# How a nanobody holds ribosomal protein eL13, one mutation at a time

The target is the large ribosomal subunit protein eL13 from the TACK group of archaea, a component of the ribosome. The binder is a nanobody of 125 residues, numbered here sequentially along its chain. Every structure and every binding effect described below is computed, not measured, and may be wrong.

Target, eL13: MSAPVVRSPGQRKFREGRGFSVGELRAAGLTLREAEELGIRVDPRRRTVHSWNVEKLERLKAELAKSRQA

Binder, starting design: QVQLQESGGGTVQPGGSLKLSCSAAPEDISNIHNMGWFRQAPGQEREFVAGINFILDSPYYADSVKGRFTISRDNAMNAVYLQMNSVKAEDTAVYYCAASKVPYTFRRVEGVDYWGQGTQVTVSS

Here is the predicted structure of the unmutated complex.
Amino acid sequence: MSAPVVRSPGQRKFREGRGFSVGELRAAGLTLREAEELGIRVDPRRRTVHSWNVEKLERLKAELAKSRQA
Amino acid sequence: QVQLQESGGGTVQPGGSLKLSCSAAPEDISNIHNMGWFRQAPGQEREFVAGINFILDSPYYADSVKGRFTISRDNAMNAVYLQMNSVKAEDTAVYYCAASKVPYTFRRVEGVDYWGQGTQVTVSS
Repeated sequence: MSAPVVRSPGQRKFREGRGFSVGELRAAGLTLREAEELGIRVDPRRRTVHSWNVEKLERLKAELAKSRQA
Repeated sequence: QVQLQESGGGTVQPGGSLKLSCSAAPEDISNIHNMGWFRQAPGQEREFVAGINFILDSPYYADSVKGRFTISRDNAMNAVYLQMNSVKAEDTAVYYCAASKVPYTFRRVEGVDYWGQGTQVTVSS
């Protein structure tokens, strides 16, 4: 479903990357079930935790909370 | 209101390529979290093709088009593009640009907040 973006020169195109790591989900307070429900792609073989990926997941949670209040 | 303008539709031979464009007109789109494409063939329901989630900065695709179509975004132009490669007769449809305020990925028409007027793609010999 959704995947972390690999940065490219020019920033005009998206590339399909691998999924978020389980560590990134954990750092953002998301379970694997929640990731599946939200369409977040997870790559269980990645062991890295990048702060920018955690930030994306945290922002998604914040926007989801705002849409539920509306 | 967000206004979506599609372009790039037309006739293409099987196995060929075509690129569709959609631009969002001049409102603040900061509350739009997904943009993408649906399509509708005659007598069929409108179906999801591809989308980009702007929070995750990631594309997502219907299984029927994975590996053949690529969606991309140009932030400077508030535009998304659908590169259609290796097209098949079953890809013949009106293609609609769609935008959504929901923060998660969306694949169903019920999640769409704004539609374009549609552009015809016809795959024929």

In the modelled complex, the binder's three CDR loops sit on two neighboring parts of the target: helical positions running from K56 to S67, and a loop around G39, I40 and R41, with F20 close by. From CDR1, binder H33 hydrogen-bonds to target E63. From CDR2, I55 lies against R59, L60 and E63, L56 rests on F20, K56 and L60, and D57 meets K56. From CDR3, P103 covers E63 and L64, Y104 lies on L38 and L64, and T105 pairs backbone to backbone with L38 while its side chain also bonds to that residue's backbone. This is the first incumbent.

## Trial 1: F to M at position 106

Binder F106 is in CDR3, beside the contact-making stretch 103 to 105, but has no lasting contact with the target itself. For this binder, F to M at position 106 is predicted to be roughly binding-neutral, and the incumbent stays. M106 touches nothing on the target either, although the modelled pose shifts. One flexible, greasy side chain replaces another away from the contacts, which probably explains the small effect.

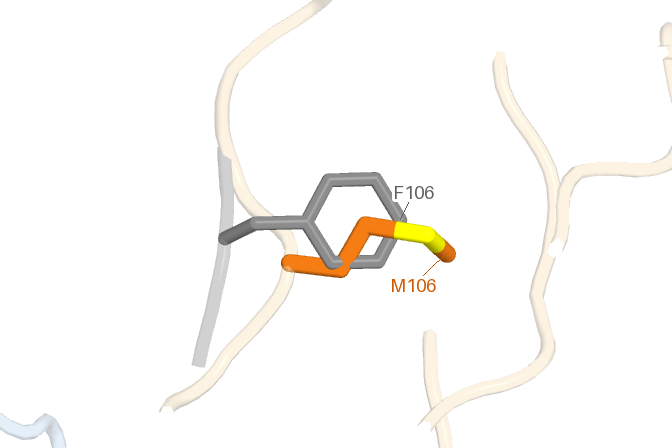
F106M on the binder, old side chain gray and new one orange; no target residue is close enough to be drawn. These views use one predicted model apiece and draw its polar contacts as dashes; some don't hold up in repeat predictions, and the text doesn't count them.

## Trial 2: H to N at position 33

H33, in CDR1, both hydrogen-bonds to target E63 and lies against it. If this binder is edited by H to N at position 33, it is expected to bind the target less strongly, so the incumbent stays. N33 has no steady contact with the target, and the pose moves. Asparagine is polar too, but smaller than histidine, and may simply fall short of E63.

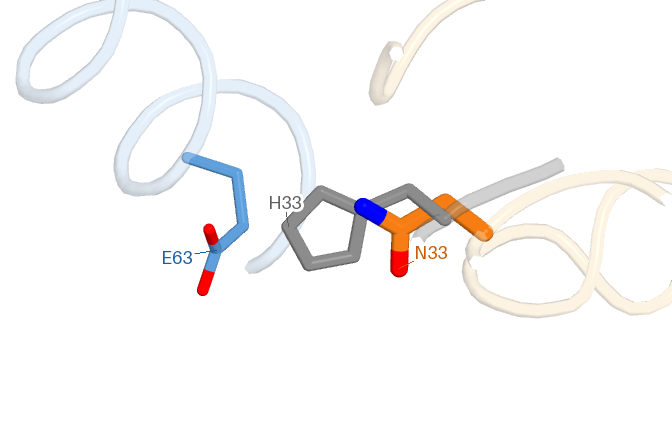
H33N on the binder, with target residue E63.

## Trial 3: I to V at position 52

I52 sits early in CDR2 and makes no steady contact with the target. With I to V at position 52 in place, the binder plausibly binds the target about the same, by prediction, and the incumbent is kept. V52 now rests against target F14. Valine is only slightly smaller than isoleucine and just as greasy, so a small effect is unsurprising, and the extra contact brings no visible gain.

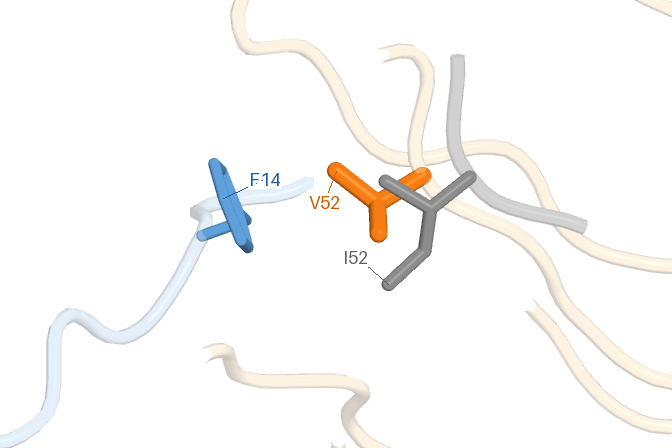
I52V on the binder, with target residue F14.

## Trial 4: L to P at position 56 and S to T at position 58

Both positions are in CDR2. L56 rests on target F20, K56 and L60, while S58 has no steady partner. As a result of this pair, predicted affinity toward the target is lost, and by a large margin; the incumbent stays. The model finds no reliable placement for the variant, so there are no new contacts to read. Proline offers less greasy surface than leucine, which may be part of the cost, but the two mutations are not separated.

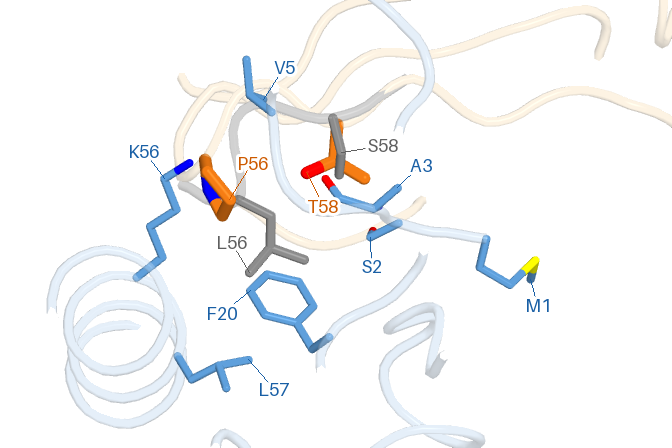
L56P and S58T laid onto the earlier design's pose, with target residues including F20, K56 and L57.

## Trial 5: D to F at position 57, S to N at position 58 and Y to S at position 60

Of these three CDR2 residues, only D57 has a steady contact, with target K56. Here's what the triple change does to this binder: it lowers predicted affinity, and the incumbent stays. F57 still lies against K56, N58 merely grazes F20 and R41, S60 touches nothing, and the pose shifts. Phenylalanine gives up the negative charge that suits a lysine, a plausible part of the loss, though the trial cannot assign it to one mutation.

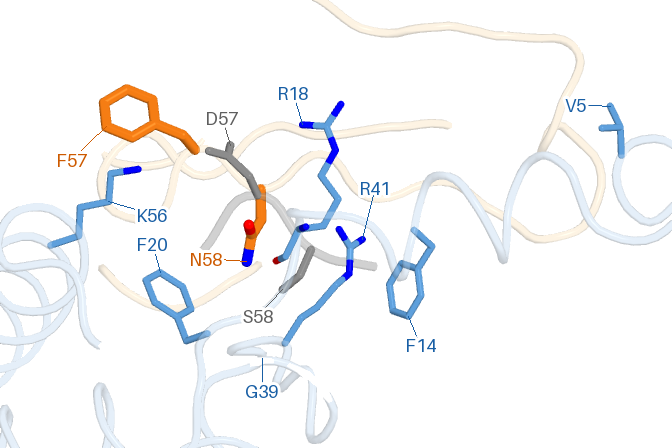
D57F and S58N on the binder, with target residues including F14, F20, R41 and K56.

## Trial 6: P to W at position 59

P59, toward the end of CDR2, does no more than brush target R15. P to W at position 59 is worth a look, because it is predicted to improve binding to the target, and this variant becomes the new incumbent. The pose shifts, and W59 gains a hydrogen bond from its backbone to R41. That bond may help, but it does not come from the tryptophan side chain, so the contacts give no clear credit to the large ring.

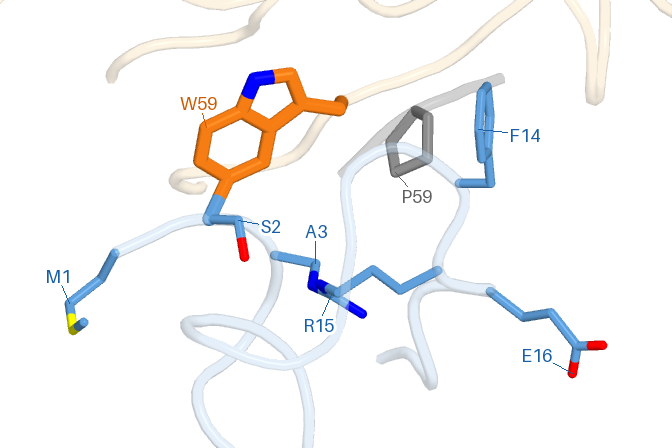
P59W on the binder, with target residues including F14, R15 and E16.

## Trial 7: P to Y at position 103

P103, in CDR3, lies against target E63 and L64. For this binder, P to Y at position 103 is predicted to hinder binding severely, and the incumbent stays. The model no longer places the binder with any confidence, so the fate of Y103 cannot be read. Tyrosine is much bulkier than proline and may crowd this spot.

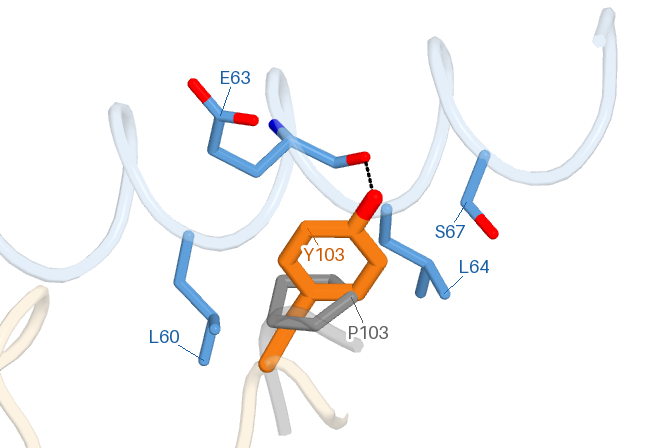
P103Y on the binder, with target residues L60, E63, L64 and S67.

## Trial 8: L to A at position 56 and Y to S at position 60

In the incumbent, L56 rests on target F20, I40 and L60, and Y60 only skims R41. If this binder is edited by these two mutations, it is expected to bind the target far less strongly; the incumbent stays. No trustworthy pose emerges. Alanine keeps leucine's greasy character but little of its size, so lost contact area is a likely contributor, with the share owed to Y60 unknown.

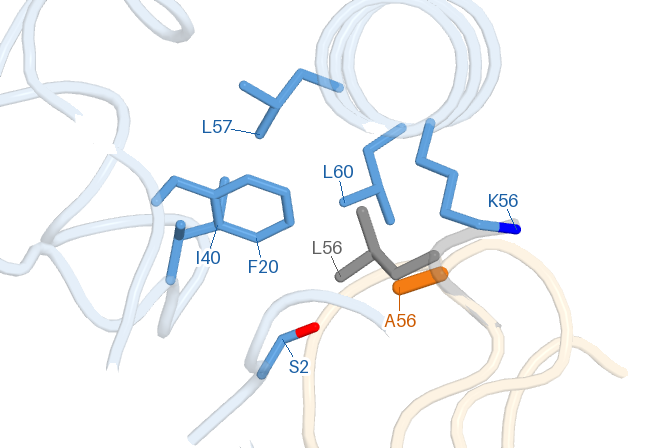
L56A on the binder, with target residues including F20, I40, K56 and L60.

## Trial 9: H to F at position 33 and P to K at position 103

These residues come from different loops but share a neighbor: H33 bonds to target E63, and P103 lies against E63 and L64. With both mutations in place, the binder plausibly binds the target much worse, according to the prediction, and the incumbent stays. The model cannot settle on a pose. Phenylalanine's side chain cannot hydrogen-bond to E63, which may contribute. Lysine's positive charge, which might be expected to suit that acid, does not rescue the pair.

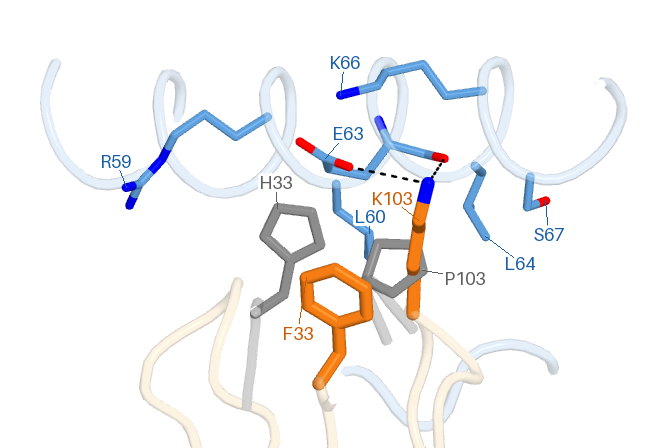
H33F and P103K on the binder, with target residues including E63 and L64.

## Trial 10: I to P at position 55 and L to I at position 56

These CDR2 neighbors carry much of the greasy contact: I55 against target R59, L60 and E63, and L56 against F20, I40 and L60. As a result of the double change, predicted affinity toward the target is lost, again by a wide margin, and the incumbent stays. No dependable pose remains. Isoleucine is as greasy as leucine and the same size, so the smaller proline at 55 may matter more, but nothing here isolates it.

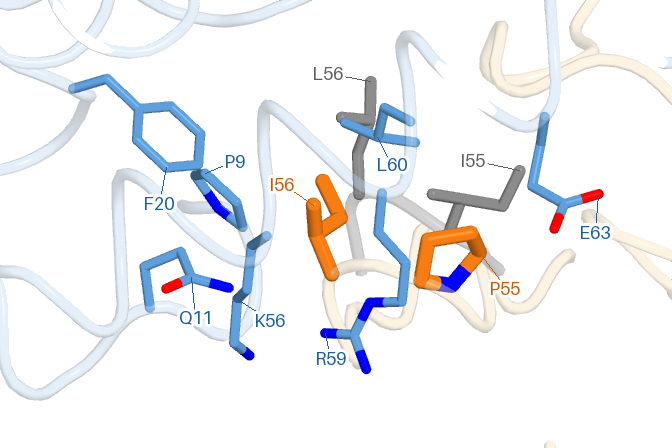
I55P and L56I on the binder, with target residues including F20, R59, L60 and E63.

## Trial 11: Y to F at position 104

Y104, in CDR3, lies against target L38. Here's what Y to F at position 104 does to this binder: it lowers predicted affinity, and the incumbent stays. Yet F104 covers both L38 and L64, and W59 gains contact with R15, including a hydrogen bond to its backbone. Elsewhere, H33 loses its bond to E63 and T105 its side-chain bond to the backbone of L38. The hydroxyl that disappears had no recorded target contact, so the contacts leave the cause unsettled.

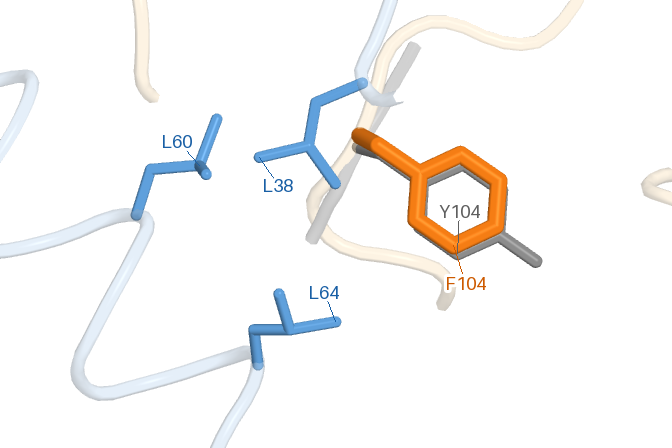
Y104F on the binder, with target residues L38, L60 and L64.

## Trial 12: S to M at position 58 and T to V at position 105

S58 grazes target P4 and R41. T105 pairs by backbone with L38, bonds through its side chain to the backbones of L38 and G39, and lies against G39. This pair is worth a look, because it is predicted to improve binding to the target, and the variant becomes the incumbent. M58 now rests on R41. V105 keeps the backbone pairing and the G39 contact but loses its side-chain bonds. The pose shifts, and W59 reaches F14. Methionine's longer side chain probably helps cover R41, though the mutations are not separated.

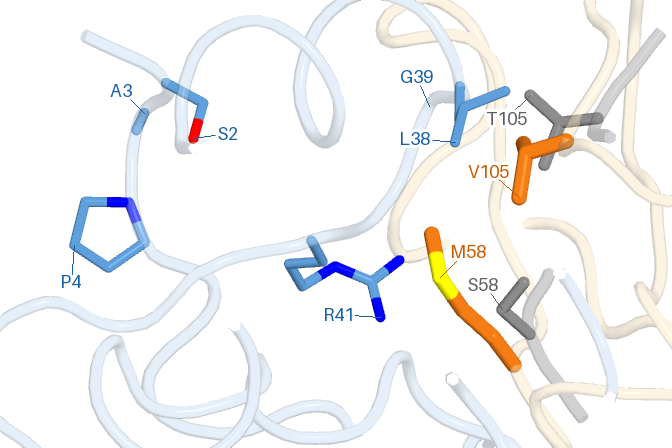
S58M and T105V on the binder, with target residues including L38, G39 and R41.

## Trial 13: I to L at position 29 and W to P at position 59

I29, in CDR1, has no steady target contact. W59 lies against target F14, R15 and E16, bonds to the backbone of R15, and makes its own backbone bond to R41. For this binder, the pair is predicted to help binding, and the variant becomes the incumbent. L29 still touches nothing. P59, the starting residue restored in a changed setting, keeps only the backbone bond to R41, and D57 loses a salt bridge with K56 as the pose shifts. On contacts alone this looks like a loss, so they do not explain the gain.

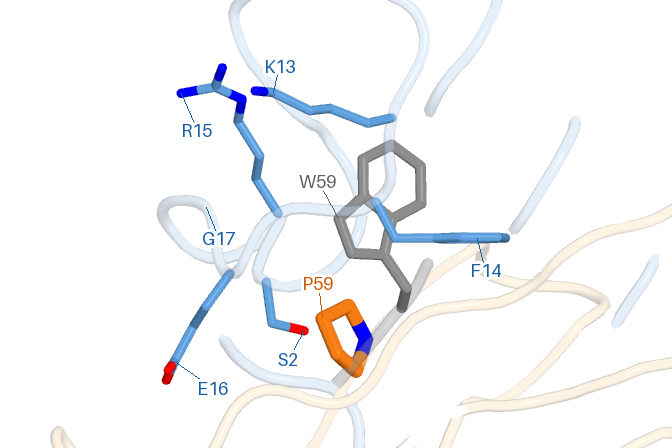
W59P on the binder, with target residues including F14, R15 and E16.

## Trial 14: D to E at position 57, F to M at position 106 and G to E at position 111

In the incumbent, D57 just skims target A3 and K56, while F106 and G111, both in CDR3, touch nothing. If this binder is edited by these three mutations, it is expected to bind the target more strongly, and the variant becomes the incumbent. E57 now lies against K56 and forms a salt bridge with it; M106 and E111 stay clear of the target. H33 loses its hydrogen bond to E63. Glutamate keeps the negative charge on a longer side chain, so the salt bridge is a reasonable source of the gain, though not an isolated one.

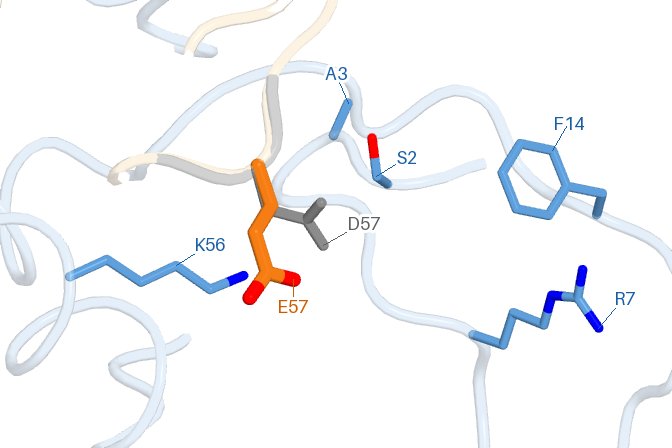
D57E on the binder, with target residues including A3, F14 and K56.

## Trial 15: L to T at position 56 and P to T at position 103

L56 rests on target F20, K56 and L60, and P103 on E63 and L64. With both threonines in place, the binder plausibly binds the target much worse, by prediction, so the incumbent stays. The model offers no credible pose. Threonine is smaller and more polar than leucine, a poor match for F20 and L60, but the damage cannot be divided between the two positions.

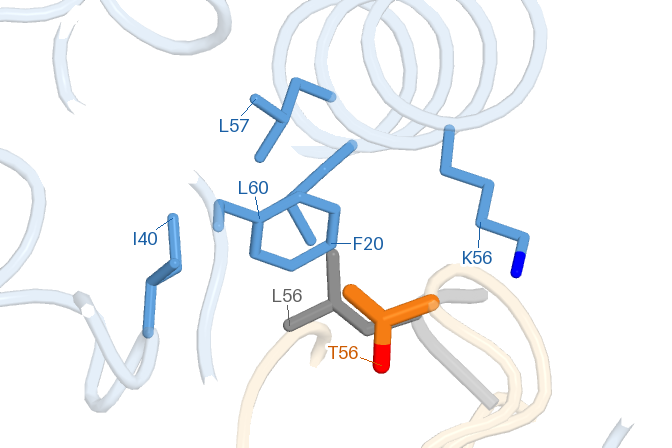
L56T on the binder, with target residues including F20, I40, K56 and L60.

## Trial 16: I to F at position 55 and Y to D at position 104

I55 lies against target R59, L60 and E63, and Y104 against L38 and L64. As a result of this pair, predicted affinity toward the target is lost, heavily, and the incumbent stays. No pose can be trusted. Aspartate would set a negative charge where an aromatic ring met two leucines, a likely penalty; the part played by F55 remains open.

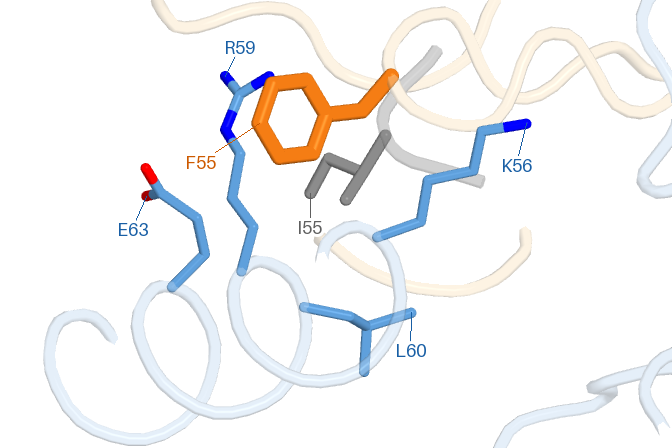
I55F laid onto the earlier design's pose, with target residues K56, R59, L60 and E63.

## The final design

The overall best is the variant from trial 14. It differs from the start by I29L, D57E, S58M, T105V, F106M and G111E, and is predicted to bind far better than the starting design, with a confident modelled interface.

Final design: QVQLQESGGGTVQPGGSLKLSCSAAPEDLSNIHNMGWFRQAPGQEREFVAGINFILEMPYYADSVKGRFTISRDNAMNAVYLQMNSVKAEDTAVYYCAASKVPYVMRRVEEVDYWGQGTQVTVSS

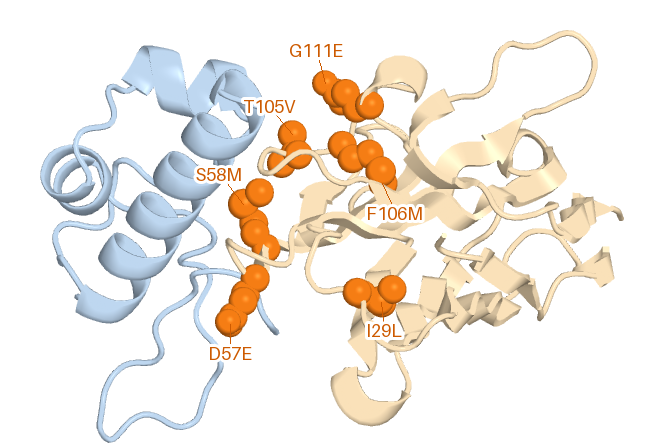
The whole final complex, target pale blue and binder pale orange, with the side chains that differ from the start as orange spheres.

## What this target wants from a binder

The predictions favor a greasy center with charged and polar contacts around it. At binder position 56, leucine sits on target F20, K56 and L60; proline, alanine, isoleucine and threonine all accompany large losses, though always alongside another mutation. Isoleucine at 55 likewise appears worth keeping, with the same caveat.

In CDR3, the predictions favor proline at 103 against E63 and L64. Tyrosine alone is heavily penalized there, and lysine and threonine fail in combinations. Tyrosine at 104 is preferred over phenylalanine, and aspartate belongs to a failed pair. At 105, valine is compatible with improvement as long as the backbone pairing with L38 remains.

Around this center, a negative charge at 57 suits target K56, with glutamate the most promising choice. Methionine at 58 is a reasonable partner for R41. Histidine at 33 is favored over asparagine beside E63, although the final design keeps only its packing, not its hydrogen bond. Position 59 is less clear: tryptophan and proline each appear in improved designs, and both allow the backbone bond to R41.

What the predictions advise against is shrinking or polarizing the leucine at 56, adding bulk at 103, or trading away the acid at 57. Contact counting alone is also a poor guide, since one improved design has fewer contacts than its predecessor.